The target, 5-hydroxyisourate hydrolase from Pseudomonadota: MADTQPGSGRLTTHVLDTARGVPARDLELVLHRLEGDRRELAGEGRTNHDGRCDAPLLDGAAFRHGTYEITFFCGPYFDAQGVAPAQPKFLDDVVIRFGISEDRHYHVPLLLSPFGYSTYRGS

The starting antibody Fv: VH: QVQLVQSGAEVKKPGSSVKVSCKASGGQSNDYAVSWVRQAPGQGLEYLGEVIIIDGTTNYNKKFKGRVTITADKSTSTAYMELSSLRSEDTAVYYCARRRYYGGHYILLSYYWGQGTMVTVSS VL: DVVMTQSPLSLPVTLGQPASISCRSSQSLVDSKGNNLLNWFQQRPGQSPRRLIYKASRLESGVPDRFSGSGSGTDFTLKISRVEAEDVGVYYCMQDLQKVHTFGQGTKLEIK

Computed backbone of the complex, before any changes:
Amino acid sequence: MADTQPGSGRLTTHVLDTARGVPARDLELVLHRLEGDRRELAGEGRTNHDGRCDAPLLDGAAFRHGTYEITFFCGPYFDAQGVAPAQPKFLDDVVIRFGISEDRHYHVPLLLSPFGYSTYRGS
Amino acid sequence: QVQLVQSGAEVKKPGSSVKVSCKASGGQSNDYAVSWVRQAPGQGLEYLGEVIIIDGTTNYNKKFKGRVTITADKSTSTAYMELSSLRSEDTAVYYCARRRYYGGHYILLSYYWGQGTMVTVSS
Amino acid sequence: DVVMTQSPLSLPVTLGQPASISCRSSQSLVDSKGNNLLNWFQQRPGQSPRRLIYKASRLESGVPDRFSGSGSGTDFTLKISRVEAEDVGVYYCMQDLQKVHTFGQGTKLEIK
């Protein structure tokens, strides 16, 4: 049973560069919704000066329950900062798979360094 | 930032062929589509076609049917554009540009251009 | 092919004044998700193009906020709220709906 309720929830993220102690600015990311074997492109974003996207990755009618993946393109971010030049990089694309099962705000941030990351469900 | 580096300027005679290369200077990833655009002196931009690096899929402007061949070398993440049966009207700067192709989708967040390659066709 | 038509083709403007460039497509640029797949590029003299706007109204990273894009369907506008000397160059719209992209003719912005 698809449990969709337009306008009631949203998805946001925030990227912090924990090695530098600053928001991760100008970092690209994409959101896919997983449907069986298919990956539907559901959103895309680039972090602003505060490490956030200017609009939610999902809101309004686009907000739907399901399984999602955010892919953070961290390699180009590290290159722009002049760090982690090794190839292949230890962390390049960081993929977080998670579920949306309620009509509420989901905040899925990334705490990022060249050799480690964390995520959690914020508020 | 990612830089696209193109091969150097070329002077060609009518009836010959030219092959221009385009490679990213940053991390080696095959999650890109590379487009080719040309600009004759004093004129506007004209799209030639594209290649998706990971699988070699191409899309061509029909105007150049039979004369343009766009290829990719996935092992070096390099795209090539070859134009055959050159005429003086093909004198132009040839640009590569790229955008991410990830998870079966074009990602619209970035669109980077190479420095351009001058191709001069003269007798 | 989708035909892209810009106006004006030449745009002399006084420093500090607003500028407006129109782009019209021969068919709608709206995709199945409701996005308007229209890009604006700037080409400064002697340089490669760079993107200013994507999805008709989304500002590219690093582009000053005096640039804005608007419009939908077939009619689009690029605006500069206050023209500065570094804004001199040629501006192109480009449709990104079909795999074979097409550009407008270009609008040359000059300081008068």

The site centered on target strands where V30, L41 and F73 lay among charged residues, including E28, R39, E44, R46 and E69. CDR-H3 supplied most of the contacts, while CDR-L2 formed salt bridges with E44 and R46. All structures and binding outcomes here were predicted, not measured. Numbering is sequential along each chain; binder residues are marked VH or VL, and unmarked residues belong to the target.

The first design, VL K55H in CDR-L2, was predicted to impair binding. The lysine had formed a salt bridge with E44, which a shorter, mostly neutral histidine would probably not sustain, and no reliable pose emerged.

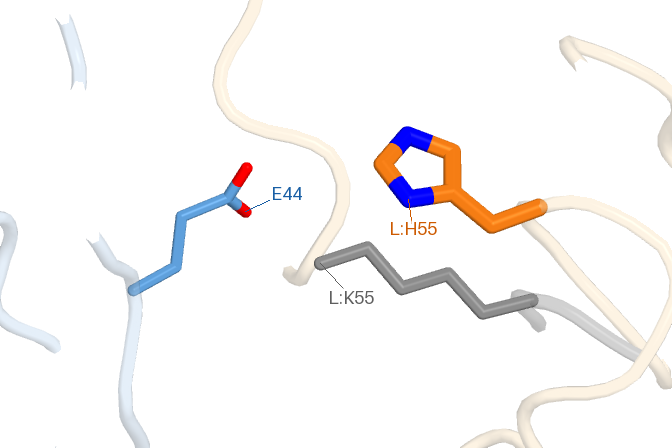
VL K55H beside target E44, with the old side chain gray, the new one orange and target residues blue. In every panel, a dashed line is a polar contact in that particular model; the text counts only contacts that most of the models share.

Combining VH G27L, Y102H and S110K was expected to leave affinity about unchanged. The histidine gave up the tyrosine's packing against V30, H32, T71 and F73, and the lysine lost the serine's hydrogen bond to E28. The pose shifted, however, and new contacts may have compensated: VH Q28 met P88 and K89, and VH R100 paired with D93. The start remained the current lead.

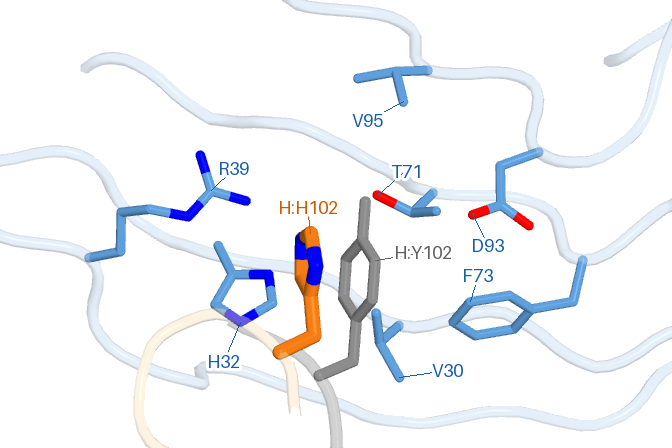
VH Y102H with target V30, H32, R39, T71 and F73.

VH Y102N, L108N and Y112M, all in CDR-H3, were together expected to hurt. The complex could not be modelled with confidence. Losing the aromatic packing of VH Y102 was a plausible cause, though the replacements were not separated.

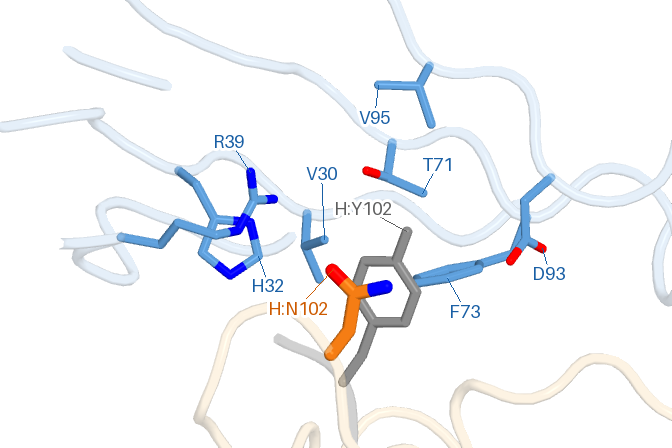
VH Y102N with target V30, H32, T71 and F73.

VH D31E, G103R and L108Q were predicted to boost binding greatly. Where the glycine had only grazed H32 and R39, the arginine lay against both and formed a salt bridge with E69, apparently outweighing the nearby positive charge of R39. VH E31 remained near the like-charged D93, VH Q108 kept the backbone hydrogen bond to E44, and VH G27 gained one to D79. The arginine changed the contacts most, but this design alone could not assign credit. All three replacements entered the current lead.

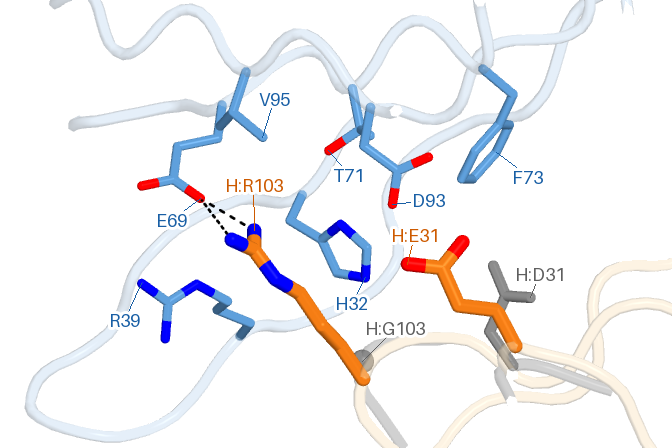
VH G103R and D31E with target H32, R39, E69 and D93.

A design with VH E31S, R103Y and Q108Y was expected to reduce affinity. VH Y103 still rested on R39 but lost H32 and the E69 salt bridge, and VH Y108 hardly reached E44. Removing the acid near D93 evidently did not offset these losses.

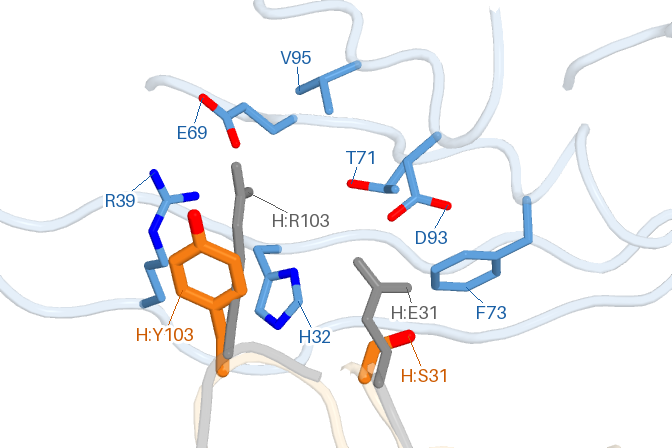
VH R103Y and E31S with target H32, R39, E69 and D93.

Binding was predicted to diminish with VH G26L, E31H and R103D. Each new side chain found a partner: leucine packed against D79, histidine hydrogen-bonded to D93, and aspartate paired with R39. The arginine's contacts with H32 and E69 disappeared, however, as did a hydrogen bond from VH Y102 to T71, and these may have been worth more.

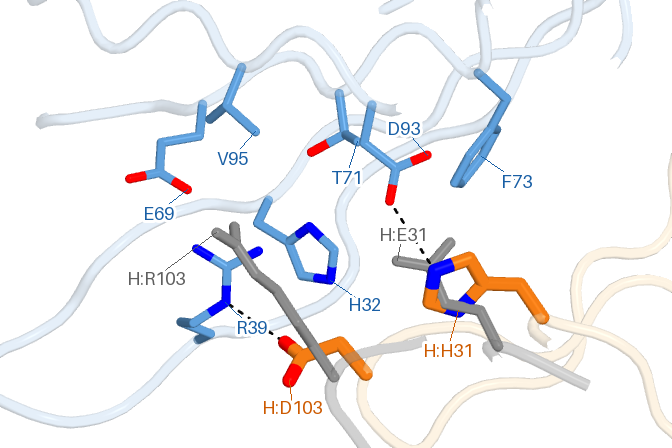
VH R103D and E31H with target H32, R39, E69 and D93.

VL D96L in CDR-L3 was predicted to improve binding. Neither side chain made a stable contact with the target, and the backbone hydrogen bond from VH G27 to D79 was lost, so the contacts did not explain the gain. The replacement joined the current lead.

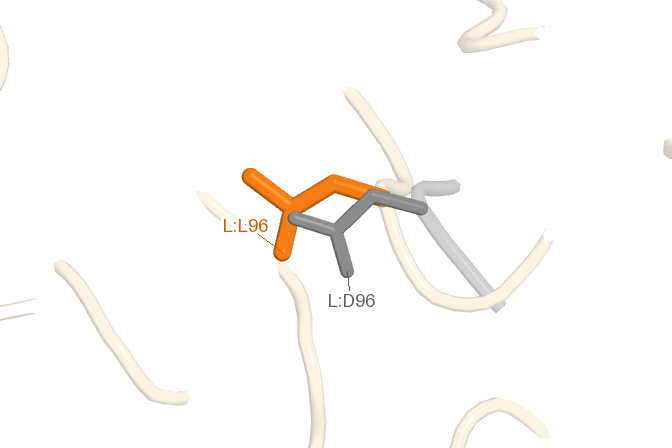
VL D96L, with no target residue near enough to draw.

VH G26L and R100Q with VL S61R were predicted to be highly damaging. The leucine lost the glycine's backbone hydrogen bond to Q87, while the glutamine preserved packing against F73. VL R61 traded a hydrogen bond to D26 for packing and brought positive charge close to R46. Hydrogen bonds to T71 and E28 also vanished elsewhere, leaving several possible causes.

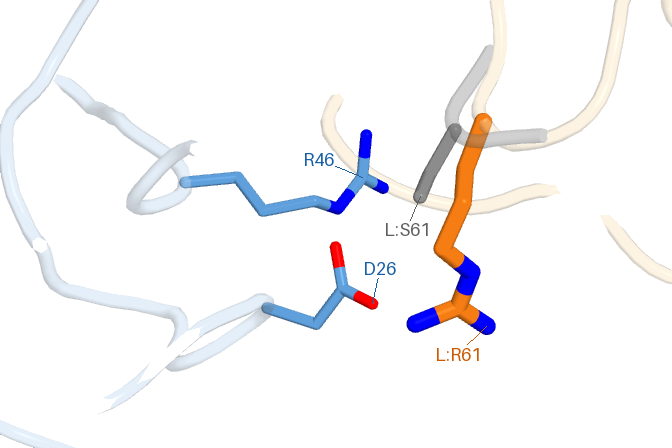
VL S61R with target D26 and R46.

On its own, VH L109D was expected to reduce affinity sharply. This CDR-H3 leucine had lain against E28, E44 and G45, with a backbone hydrogen bond to R46. Aspartate yielded no dependable pose, probably because it removed nonpolar bulk and put a negative charge beside two glutamates.

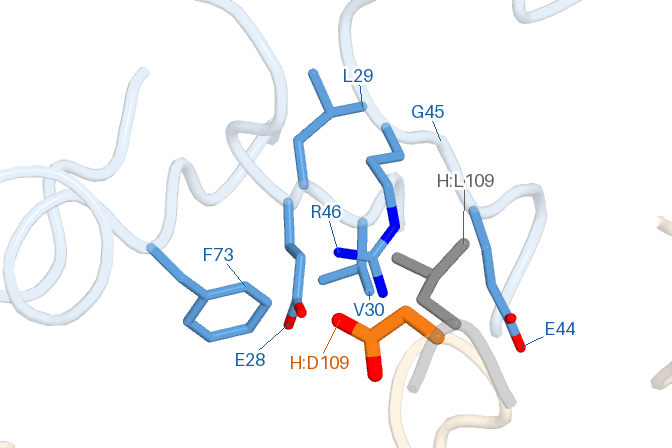
VH L109D with target E28, E44, G45 and R46.

VL K33M in CDR-L1 was predicted to be tolerated, with little change in binding. A hydrogen bond to the L41 backbone gave way to packing against A42, seemingly an even exchange. The current lead kept the lysine.

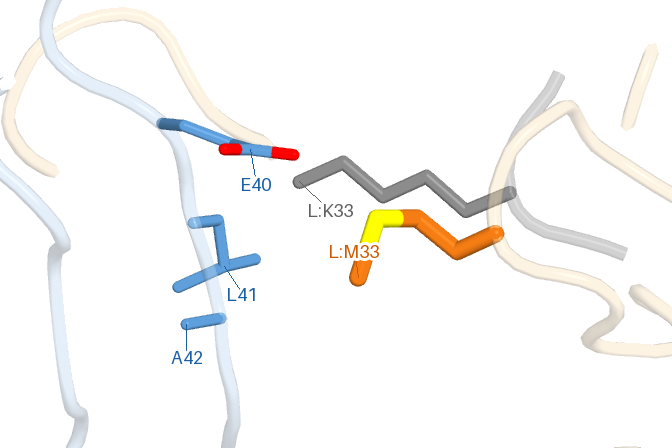
VL K33M with target E40, L41 and A42.

Together, VH S29T, Y102D and R103Y were predicted to impair binding severely. The aspartate only skimmed V30, H32 and F73, a largely nonpolar patch likely to suit a small acid poorly, and VH Y103 lacked the E69 salt bridge. VH position 29 had no lasting target contact before or after.

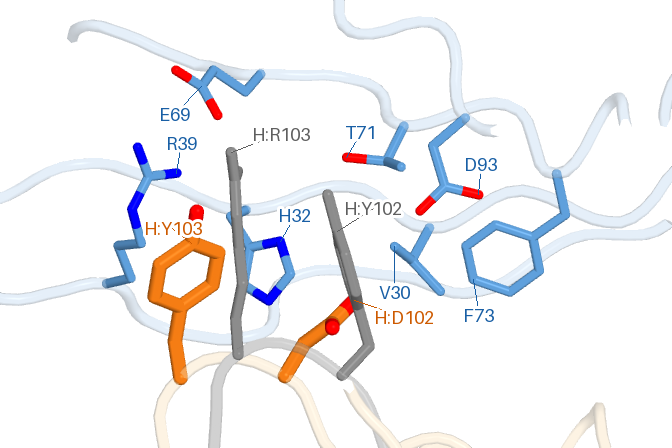
VH Y102D and R103Y with target V30, H32, R39, E69 and F73.

The single replacement VH R103E was expected to hurt substantially. Glutamate formed a salt bridge with R39 but surrendered the one with E69, along with packing against H32 and R39. This isolated the position and suggested that arginine's reach and pairing with E69 mattered more than complementing R39.

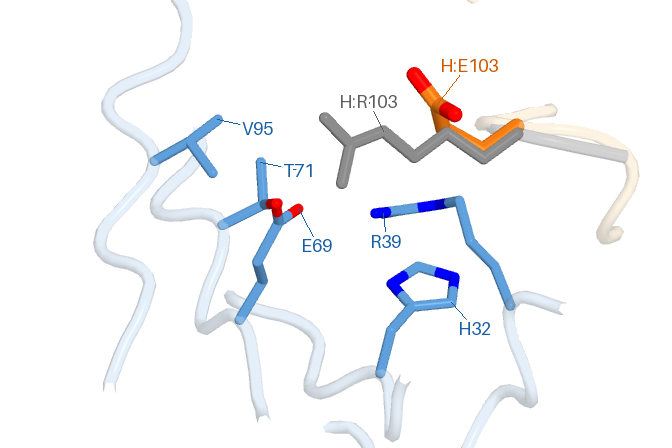
VH R103E with target H32, R39 and E69.

VH H105W, Q108Y and S110Y were predicted to diminish binding markedly. The former residues had packed against L41 and hydrogen-bonded to E44 and E28, whereas the variant could not be placed reliably. Three larger aromatic side chains may have crowded CDR-H3 against the strands.

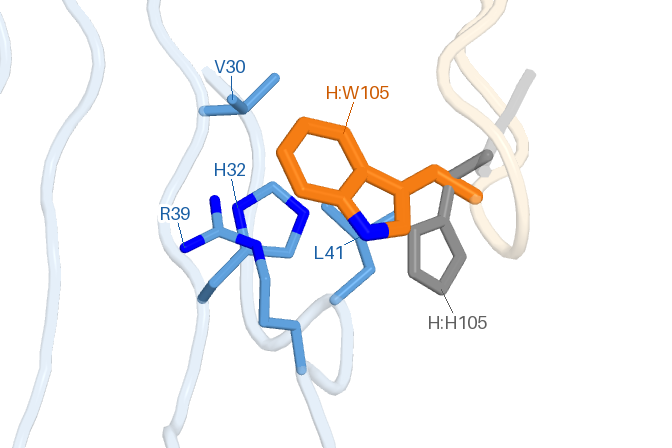
VH H105W with target V30, H32, R39 and L41.

Pairing VH Y102M with VL K33L and K55G was expected to reduce affinity greatly. The replacements removed the ring covering V30, H32, T71 and F73 and the lysines that bonded to the L41 backbone and E44. With no trustworthy pose, their shares of the loss were unclear.

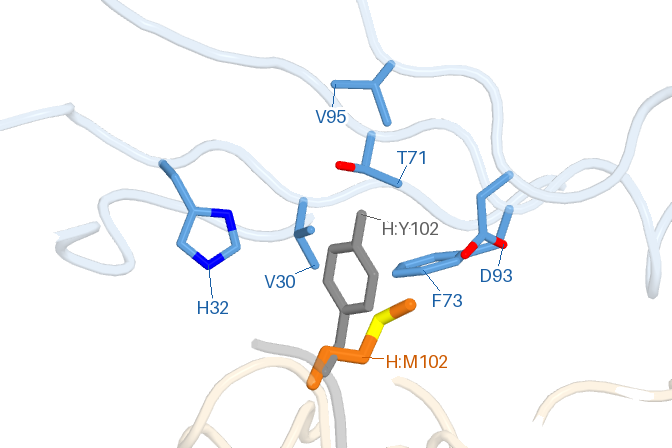
VH Y102M, laid onto the earlier design's pose, with target V30, H32, T71 and F73.

VH S29D and I107M with VL E60T were predicted to be very damaging. Methionine retained the packing against V30 and L41, and aspartate merely brushed P76, but threonine lost the R46 salt bridge. Packing by VH R103 on H32, VH L109 on E28 and VL S61 on R46 also lapsed, suggesting a wider loosening.

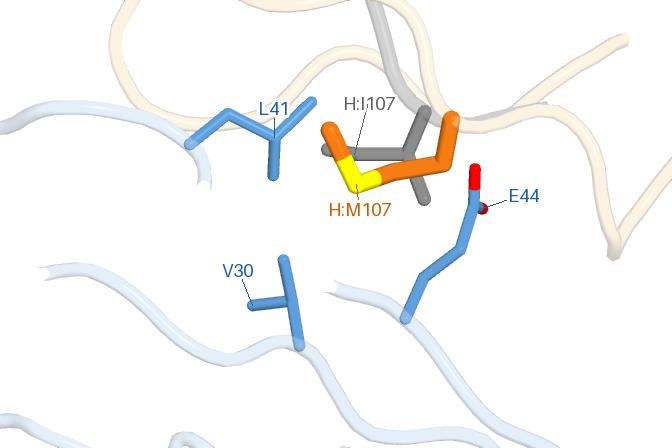
VH I107M with target V30, L41 and E44.

VH E31D and R103G with VL E60Q were predicted to impair binding. Glycine could not reach E69, and glutamine made only glancing contact with R46, so the loss of both salt bridges was a likely cause. VH position 31 stayed acidic and close to D93.

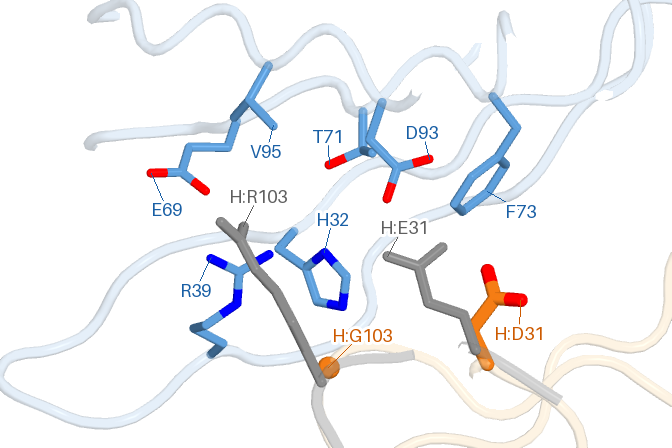
VH R103G and E31D with target H32, R39, E69 and D93.

The best design overall carried VH D31E, G103R and L108Q with VL D96L: VH: QVQLVQSGAEVKKPGSSVKVSCKASGGQSNEYAVSWVRQAPGQGLEYLGEVIIIDGTTNYNKKFKGRVTITADKSTSTAYMELSSLRSEDTAVYYCARRRYYRGHYIQLSYYWGQGTMVTVSS VL: DVVMTQSPLSLPVTLGQPASISCRSSQSLVDSKGNNLLNWFQQRPGQSPRRLIYKASRLESGVPDRFSGSGSGTDFTLKISRVEAEDVGVYYCMQLLQKVHTFGQGTKLEIK

These replacements were expected to enhance affinity greatly over the start, although the modelled interface was only moderately confident.

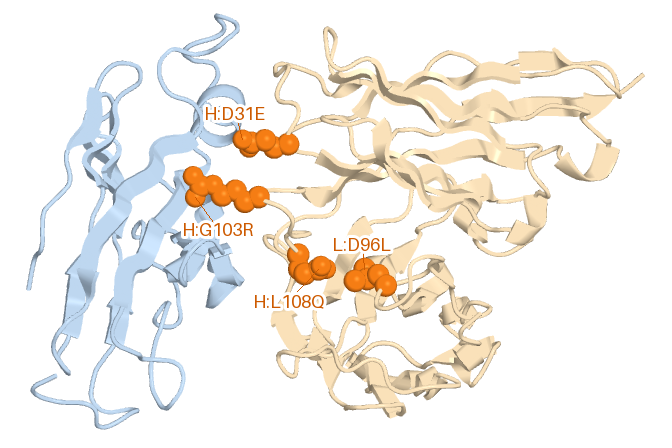
The final complex, with the target pale blue, the binder pale orange and side chains that differ from the start as orange spheres.

For this target, the predictions favored an interface carried by CDR-H3. Single replacements gave the clearest support to a long, positive side chain at VH 103, reaching E69, and to leucine over an acid at VH 109, beside E28 and E44. Tyrosine at VH 102 suited the patch around V30 and F73, though it was changed only in combinations, and one containing histidine was tolerated in a shifted pose. VH H105 and I107 covered L41, and the small VH S110 hydrogen-bonded to E28.

In the light chain, the predictions favored lysine at VL 55 opposite E44, leucine at VL 96 for reasons the contacts did not show and, less certainly, glutamate at VL 60 opposite R46. VL 33 accepted lysine or methionine. They disfavored acids at VH 103 and 109 and, on the weaker evidence of combined replacements, small polar residues at VH 102, arginine at VL 61 and added aromatic bulk across VH 105, 108 and 110.